# Mutating an antibody Fv against a Leptospira anti-sigma factor antagonist

A lysine projects from a helix of the Leptospira anti-sigma factor antagonist, offering a positive charge beside a patch of isoleucine, valine and leucine. The starting antibody Fv meets this lysine with a light-chain glutamate and covers the patch mainly with its heavy-chain loops.

Target sequence: MSGKERVVISLNYEVLNGDHENLRAFLNSHLEGSPSLVVLDLQEVQVLTSIALGALVAFANRLRSQGTRLETVNVSPKLLEIIKIVSLDQTLGIR

Starting Fv: VH: EVQLVQSGAEVKKPGESLKISCKGSGYSYGDNVIGWVRQMPGKGLEWMGIIYIGLSRTRYSPSFQGQVTISADKSITTAYLQWSSLKASDTAMYYCARIDLWSIIIAFDLWGQGTLVTVSS VL: DIVMTQTPLSSPVTLGQPASISCRSSQSLLNSNGFTALSWLQQRPGQPPRLLIYEASNRFSGVPDRFSGSGAGTDFTLKISRVEAEDVGVYYCMQQLQAPWTFGGGTKVEIK

In silico complex, binder last:
Amino acid sequence: MSGKERVVISLNYEVLNGDHENLRAFLNSHLEGSPSLVVLDLQEVQVLTSIALGALVAFANRLRSQGTRLETVNVSPKLLEIIKIVSLDQTLGIR
Amino acid sequence: EVQLVQSGAEVKKPGESLKISCKGSGYSYGDNVIGWVRQMPGKGLEWMGIIYIGLSRTRYSPSFQGQVTISADKSITTAYLQWSSLKASDTAMYYCARIDLWSIIIAFDLWGQGTLVTVSS
Amino acid sequence: DIVMTQTPLSSPVTLGQPASISCRSSQSLLNSNGFTALSWLQQRPGQPPRLLIYEASNRFSGVPDRFSGSGAGTDFTLKISRVEAEDVGVYYCMQQLQAPWTFGGGTKVEIK
């Protein structure tokens, strides 16, 4: 019935600095409505650990396998430069 | 203090394989990018590629794509540069260097001591 | 590829006098995020390179204040206000705007 829903996931350090399983569960909990577009909002975040980046990449790959679009917004200038250096900007759908 | 310690000098013949190492110390090694830089005798510096340790993602300079393999073992905080078949033209000094992604500095701020590779008949 | 051109190739300098090294890129090094992706490295004889300046003008920790970087766009300068004996070596500029990351050809600073 509601399969065209847009979902915004606002990330913060409390979620990102938790263990990998908590972050994965948090991200996946937003998929219950089968959204067609997921938006990751990084407005509150200036840095990401490799653990957090890994979880976000895994989530992005899951969405891609399901045909769900992903966008990532409000990425700080320094964080964006890091993401580009490691070639993850397309993977994370940076806007 | 944080250091990058490279494996010792190598003397090889053409056609032989080689794997040299760059061992890091310190916390958060997974959040480092390790790059490899070649310096041929009497010449300048050439960027060969990088590896993001935490996700084992590599980028190669087009000049070195397919010529070398960059890899890492996170459990021992070590990055590697590897040839399957050395050529005399591979004779050079090889440096590793890091970018600390938790730093405000997007630059190679720490360098290994270098590994001299000599390839001759 | 972004071509980095350094001048002079060699800079013999009297001890205590200034040295000035130029680096020109084939295209602007200002990225879309407002940062200039240019570093200066020093390689003393027999030693690995070390970082002096990042983002064109920011001095790296532990680098003496006689080293300064300036410039924007395509033209950059490294200055040593008073050259000391320990400053002998080869200086490289490096761009990290786009892969492949590239270096200038180097400038040798020596005491005459």

All structures and outcomes here are computed predictions, not measurements, and real binding may differ. Antibody residues are marked heavy or light, and unmarked residues belong to the target. Numbering runs sequentially along each chain, without an antibody scheme. Each trial mutates the best design so far, the incumbent, and is compared with it.

## 1. Heavy R57K

Heavy R57K, in CDR-H2, leaves predicted binding about the same. Arginine hydrogen-bonds to the backbone of V86 and S87 and rests against L88, whereas lysine simply lies against these residues. The hydrogen bonds therefore appear dispensable. The starting design remains the incumbent.

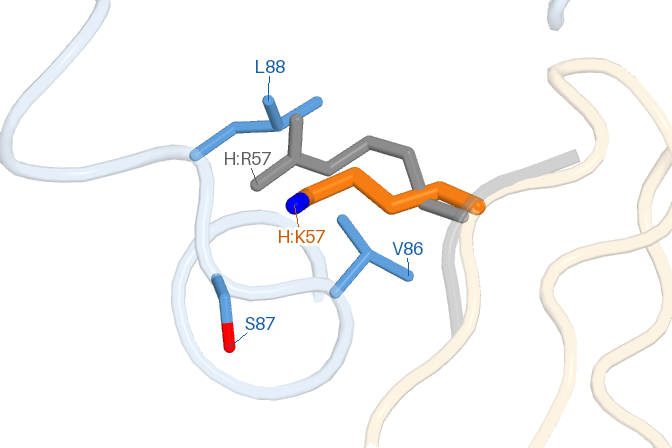
Heavy R57K beside V86, S87 and L88, with the old side chain gray, the new one orange and target residues blue. The close-ups each come from a single predicted structure, whose polar contacts are dashed; the discussion ignores those that don't recur across predictions.

## 2. Heavy R57I

Heavy R57I is predicted to strengthen binding and is carried forward. Isoleucine gives up the backbone hydrogen bonds but keeps the L88 contact. A compact nonpolar side chain may suit that leucine better than a long, charged one.

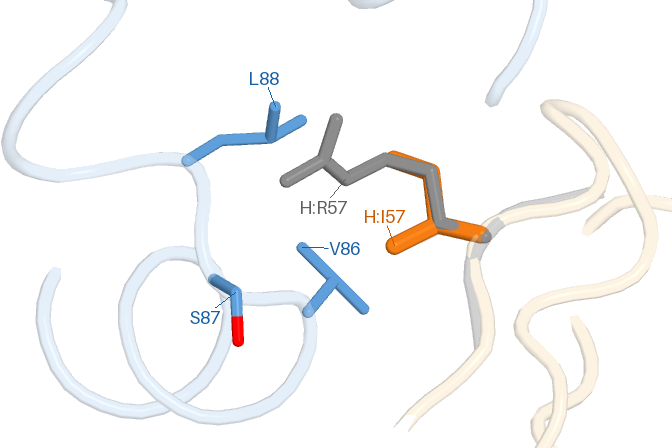
Heavy R57I with V86, S87 and L88.

## 3. Light S32V

Light S32V, in CDR-L1, roughly matches the incumbent in silico and is not kept. Serine and valine alike only graze K84. Elsewhere, heavy I104 gains contact with K78 and heavy I106 with E81, without evident benefit.

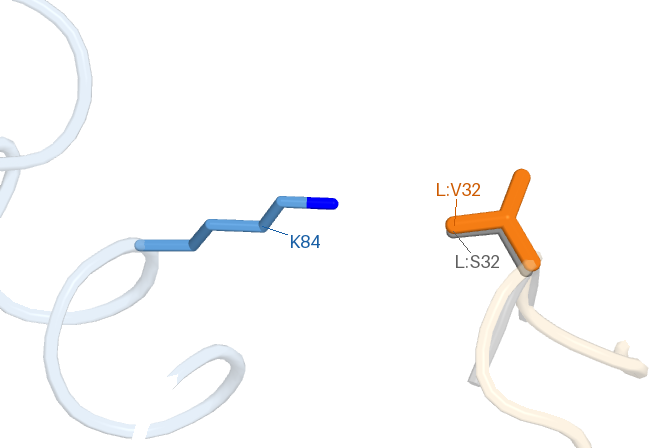
Light S32V near K84.

## 4. Heavy I106Q

Heavy I106Q, in CDR-H3, is predicted to weaken binding sharply. The incumbent's isoleucine sits against I85, a nonpolar pairing that a polar amide would plausibly disrupt. The mutant cannot be placed reliably on the target, so its contacts are unknown.

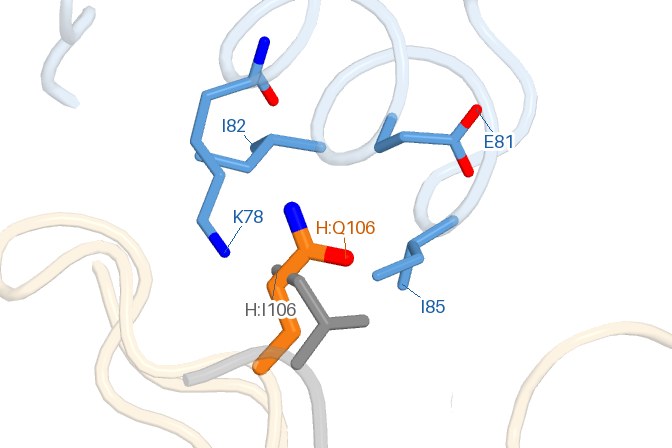
Heavy I106Q with K78, E81, I82 and I85.

## 5. Heavy Y52K

With heavy Y52K, in CDR-H2, predicted binding is much weaker. Tyrosine lies across S50, L53 and V86, while the lysine variant yields no dependable model of the complex. A flexible, charged side chain is probably a poor match for this largely nonpolar surface.

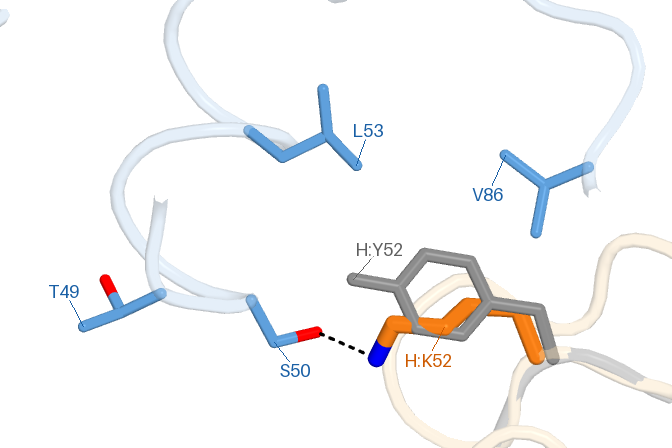
Heavy Y52K with T49, S50, L53 and V86.

## 6. Heavy Y52Q

Heavy Y52Q underperforms in silico by a wide margin. Its bound arrangement is too uncertain to show what replaces the tyrosine contacts. Because glutamine is neutral, losing the ring seems a better explanation for both results than charge alone.

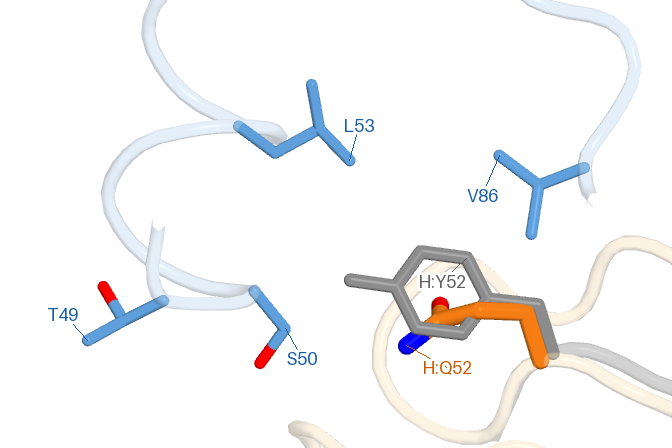
Heavy Y52Q with T49, S50, L53 and V86.

## 7. Heavy Y29F

Heavy Y29F, in CDR-H1, makes no appreciable difference to predicted binding, and the incumbent stays. Neither ring touches the target consistently, which may be why the hydroxyl matters little. Heavy I106 again picks up contact with E81.

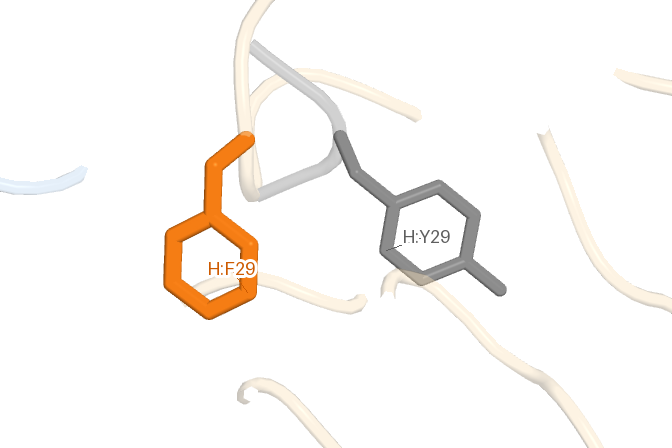
Heavy Y29F, with no target residue close enough to draw.

## 8. Heavy G30A and light N33G

Together, heavy G30A and light N33G are predicted to boost binding, and both enter the incumbent. Heavy position 30, in CDR-H1, only brushes S50 before and after. In CDR-L1, asparagine's contact with P77 gives way to a hydrogen bond from the glycine backbone to E81, which heavy I106 also now touches. Glycine may let the loop approach that glutamate, but neither mutation is tested alone.

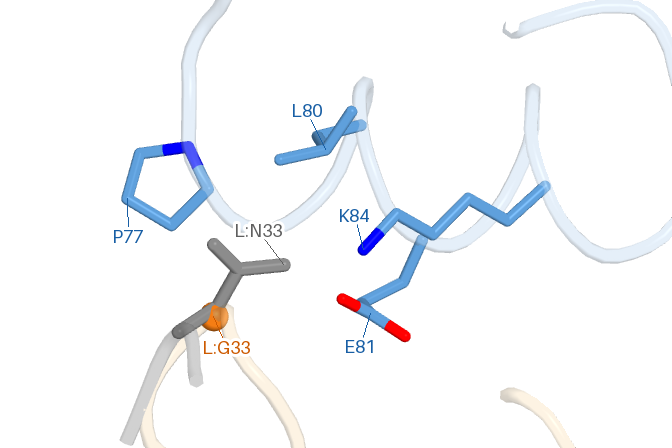
Light N33G with P77, L80, E81 and K84.

## 9. Light G33Q and light Q96N

The variant with light G33Q and light Q96N is expected to be a much weaker binder. Light Q33 reaches P77 and L80 but lacks the backbone hydrogen bond to E81. Light position 96, in CDR-L3, has no persistent target contact in either form. The lost bond is a plausible cause, though an indirect effect of light Q96N remains possible.

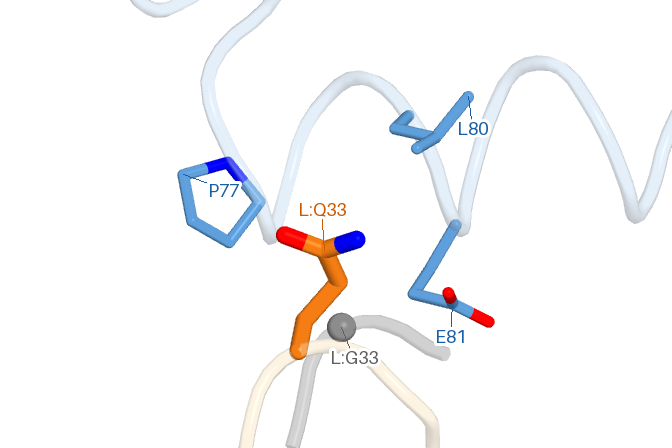
Light G33Q with P77, L80 and E81.

## 10. Heavy L55I

Heavy L55I, in CDR-H2, is predicted to diminish binding greatly. Leucine nestles against L53 and G54, whereas isoleucine merely skims these residues, S50 and L88. The two side chains are isomers, so shape is the likely cause: branching nearer the backbone may prevent a close fit over the helix's glycine.

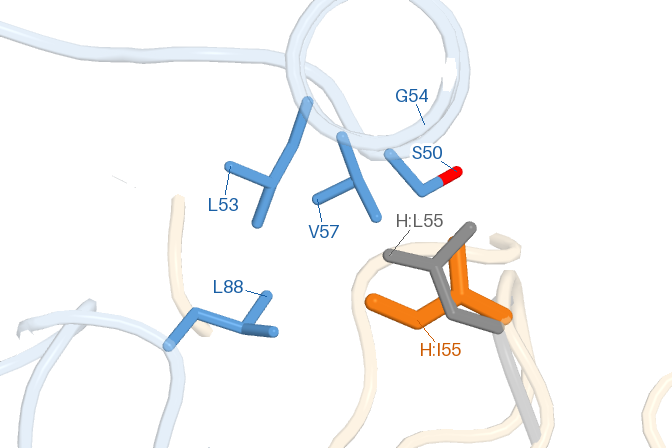
Heavy L55I with S50, L53, G54, V57 and L88.

## 11. Heavy L55Y

Predicted binding is far weaker with heavy L55Y. Tyrosine keeps the G54 contact and hydrogen-bonds to the S50 backbone, but loses L53. The new polar bond apparently cannot make up for leucine's nonpolar fit.

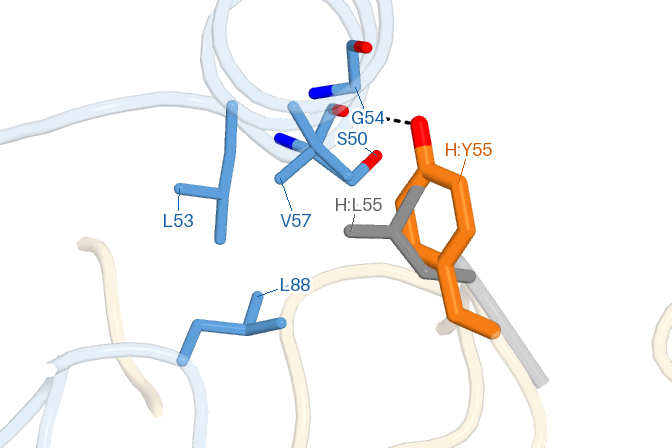
Heavy L55Y with S50, L53, G54, V57 and L88.

## 12. Heavy Y52S

Heavy Y52S underperforms the incumbent in silico. Serine loses S50 and L53 and scarcely reaches V86. Around it, heavy L55 shifts from G54 to V86, heavy I50 meets I85, and the heavy A30 backbone hydrogen-bonds to S50. These adjustments may partly offset the missing ring.

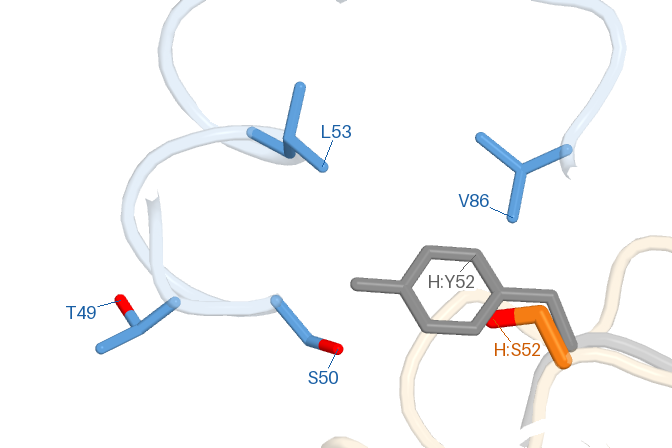
Heavy Y52S with T49, S50, L53 and V86.

## 13. Light G33M and light F35W

Combining light G33M with light F35W, both in CDR-L1, is predicted to weaken binding. Methionine trades the backbone hydrogen bond to E81 for contact with P77 and L80. Tryptophan retains phenylalanine's contacts with P77 and K78 and adds E81. The pattern echoes trial 9, although the two mutations' effects cannot be separated.

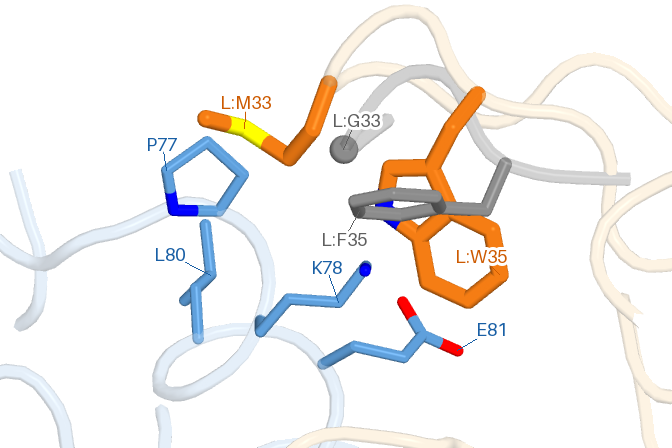
Light G33M and light F35W with P77, K78, L80 and E81.

## 14. Heavy I57L

Heavy I57L is expected to give a weaker binder. Both isomers rest against L88, so the contacts do not explain the difference.

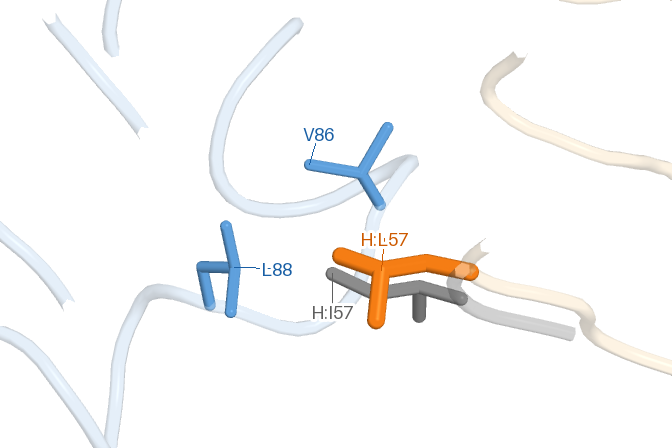
Heavy I57L with V86 and L88.

## 15. Heavy W102L

Heavy W102L, in CDR-H3, outperforms in silico and becomes the incumbent. Tryptophan spans V47 and T49 on a target loop, while leucine touches only T49. The smaller side chain may be easier to accommodate, but the contacts alone do not account for the gain.

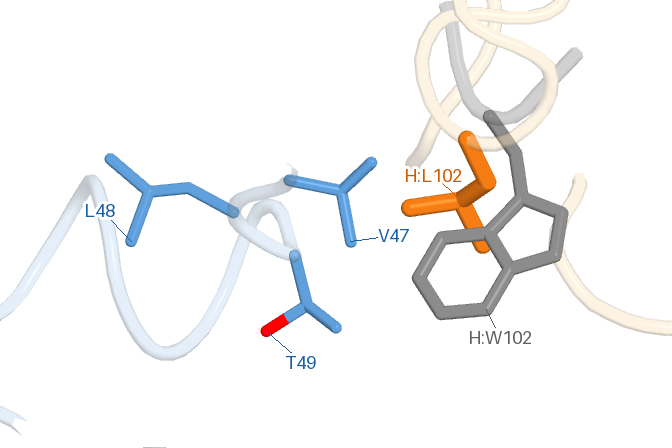
Heavy W102L with V47, L48 and T49.

## 16. Heavy Y52L and light F35Y

With heavy Y52L and light F35Y, predicted binding is weaker. Heavy L52 keeps V86 but loses S50 and L53, while light Y35 preserves the contacts with P77 and K78. Elsewhere, light S32 loses a hydrogen bond to K84, the heavy A30 backbone gains one to S50, heavy I50 meets I85, and heavy I106 meets K78. Earlier trials point to the missing heavy Y52 ring, though light F35Y may contribute.

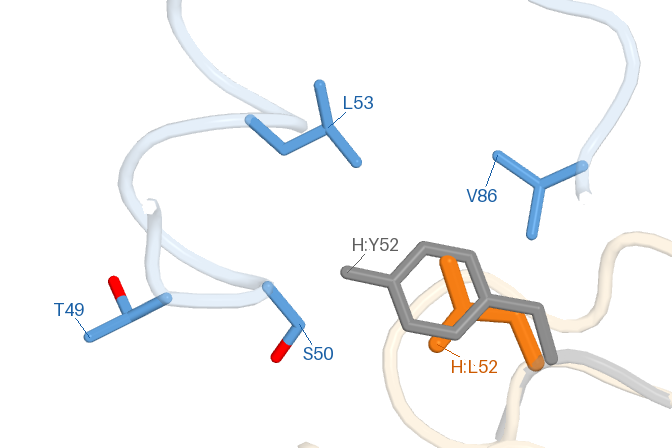
Heavy Y52L with T49, S50, L53 and V86.

## 17. Heavy D31I and heavy L102R

Heavy D31I plus heavy L102R is predicted to diminish binding severely. In CDR-H1, isoleucine touches T49 and S50 but cannot reproduce aspartate's hydrogen bonds to the S50 side chain and backbone. In CDR-H3, arginine loses T49 and only grazes V47. Either loss could be responsible, and a new bond from the heavy A30 backbone to S50 does not compensate.

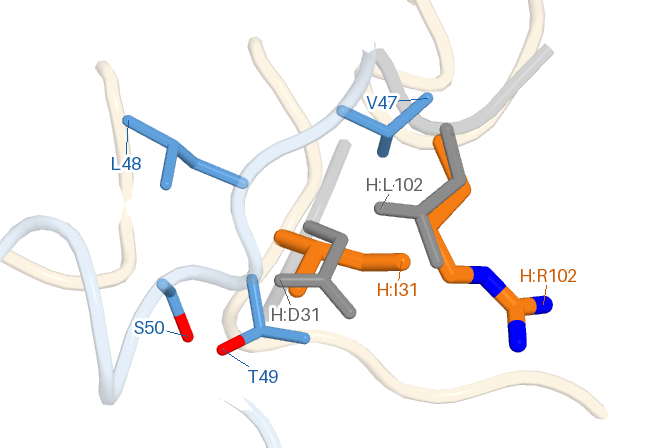
Heavy D31I and heavy L102R with V47, L48, T49 and S50.

## 18. Heavy I57F

Heavy I57F underperforms in silico. Phenylalanine contacts V86 instead of L88, heavy L55 loses G54, and heavy R59 loses its hydrogen bond to the I85 backbone. The larger ring seems to displace its CDR-H2 neighbors.

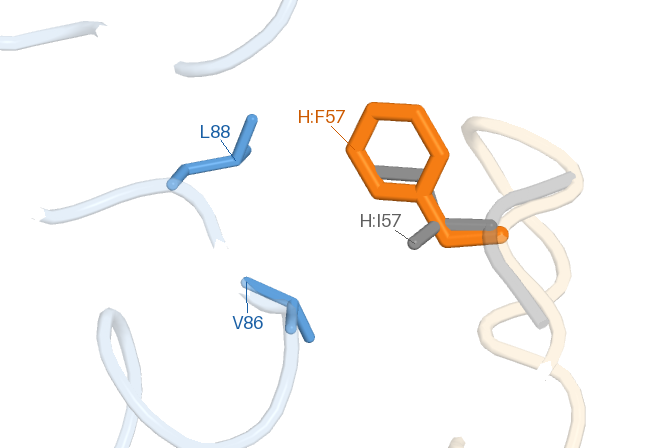
Heavy I57F with V86 and L88.

## The final design and what the target favors

The best design comes from trial 15 and carries heavy G30A, heavy R57I, heavy W102L and light N33G. Its interface is modelled with confidence, and its predicted binding is far stronger than that of the starting Fv.

Final Fv: VH: EVQLVQSGAEVKKPGESLKISCKGSGYSYADNVIGWVRQMPGKGLEWMGIIYIGLSITRYSPSFQGQVTISADKSITTAYLQWSSLKASDTAMYYCARIDLLSIIIAFDLWGQGTLVTVSS VL: DIVMTQTPLSSPVTLGQPASISCRSSQSLLNSGGFTALSWLQQRPGQPPRLLIYEASNRFSGVPDRFSGSGAGTDFTLKISRVEAEDVGVYYCMQQLQAPWTFGGGTKVEIK

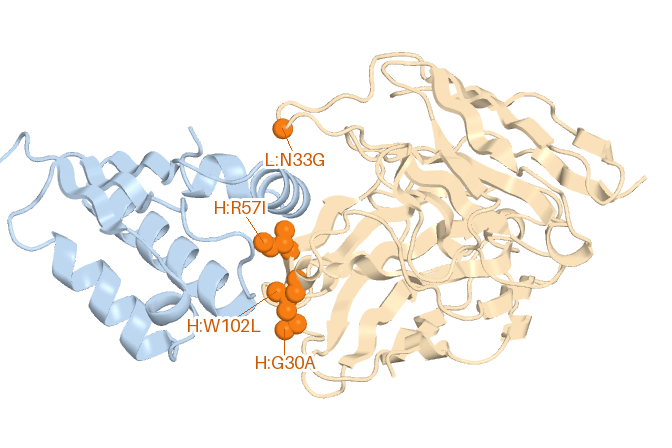
The final complex, with the target pale blue, the Fv pale orange and side chains that differ from the start as orange spheres.

The predictions favor a closely fitted, largely nonpolar CDR-H2: tyrosine at heavy 52 over S50, L53 and V86, leucine at heavy 55 against L53 and G54, and isoleucine at heavy 57 against L88. In CDR-H3, they prefer isoleucine to glutamine at heavy 106, beside E81, I82 and I85, and leucine to tryptophan at heavy 102, beside T49. Heavy L101 on I82 and light W101 on I85, both untested, complete this surface, along with light F35 on P77 and K78.

Polar contacts accompany this packing. Heavy D31 hydrogen-bonds to S50, light S32 to K84, and heavy R59 to S87 and the backbone of K84 and I85, while light E55 forms a salt bridge with K78. Aspartate at heavy 31 and glycine at light 33 appear favored, though only paired mutations support them.

The predictions argue against removing the heavy Y52 ring, putting a polar side chain at heavy 106, or placing aromatics at heavy 55 or 57. At those last two positions, even exchanging leucine and isoleucine weakens predicted binding, suggesting that this target needs a matching shape as well as hydrophobicity.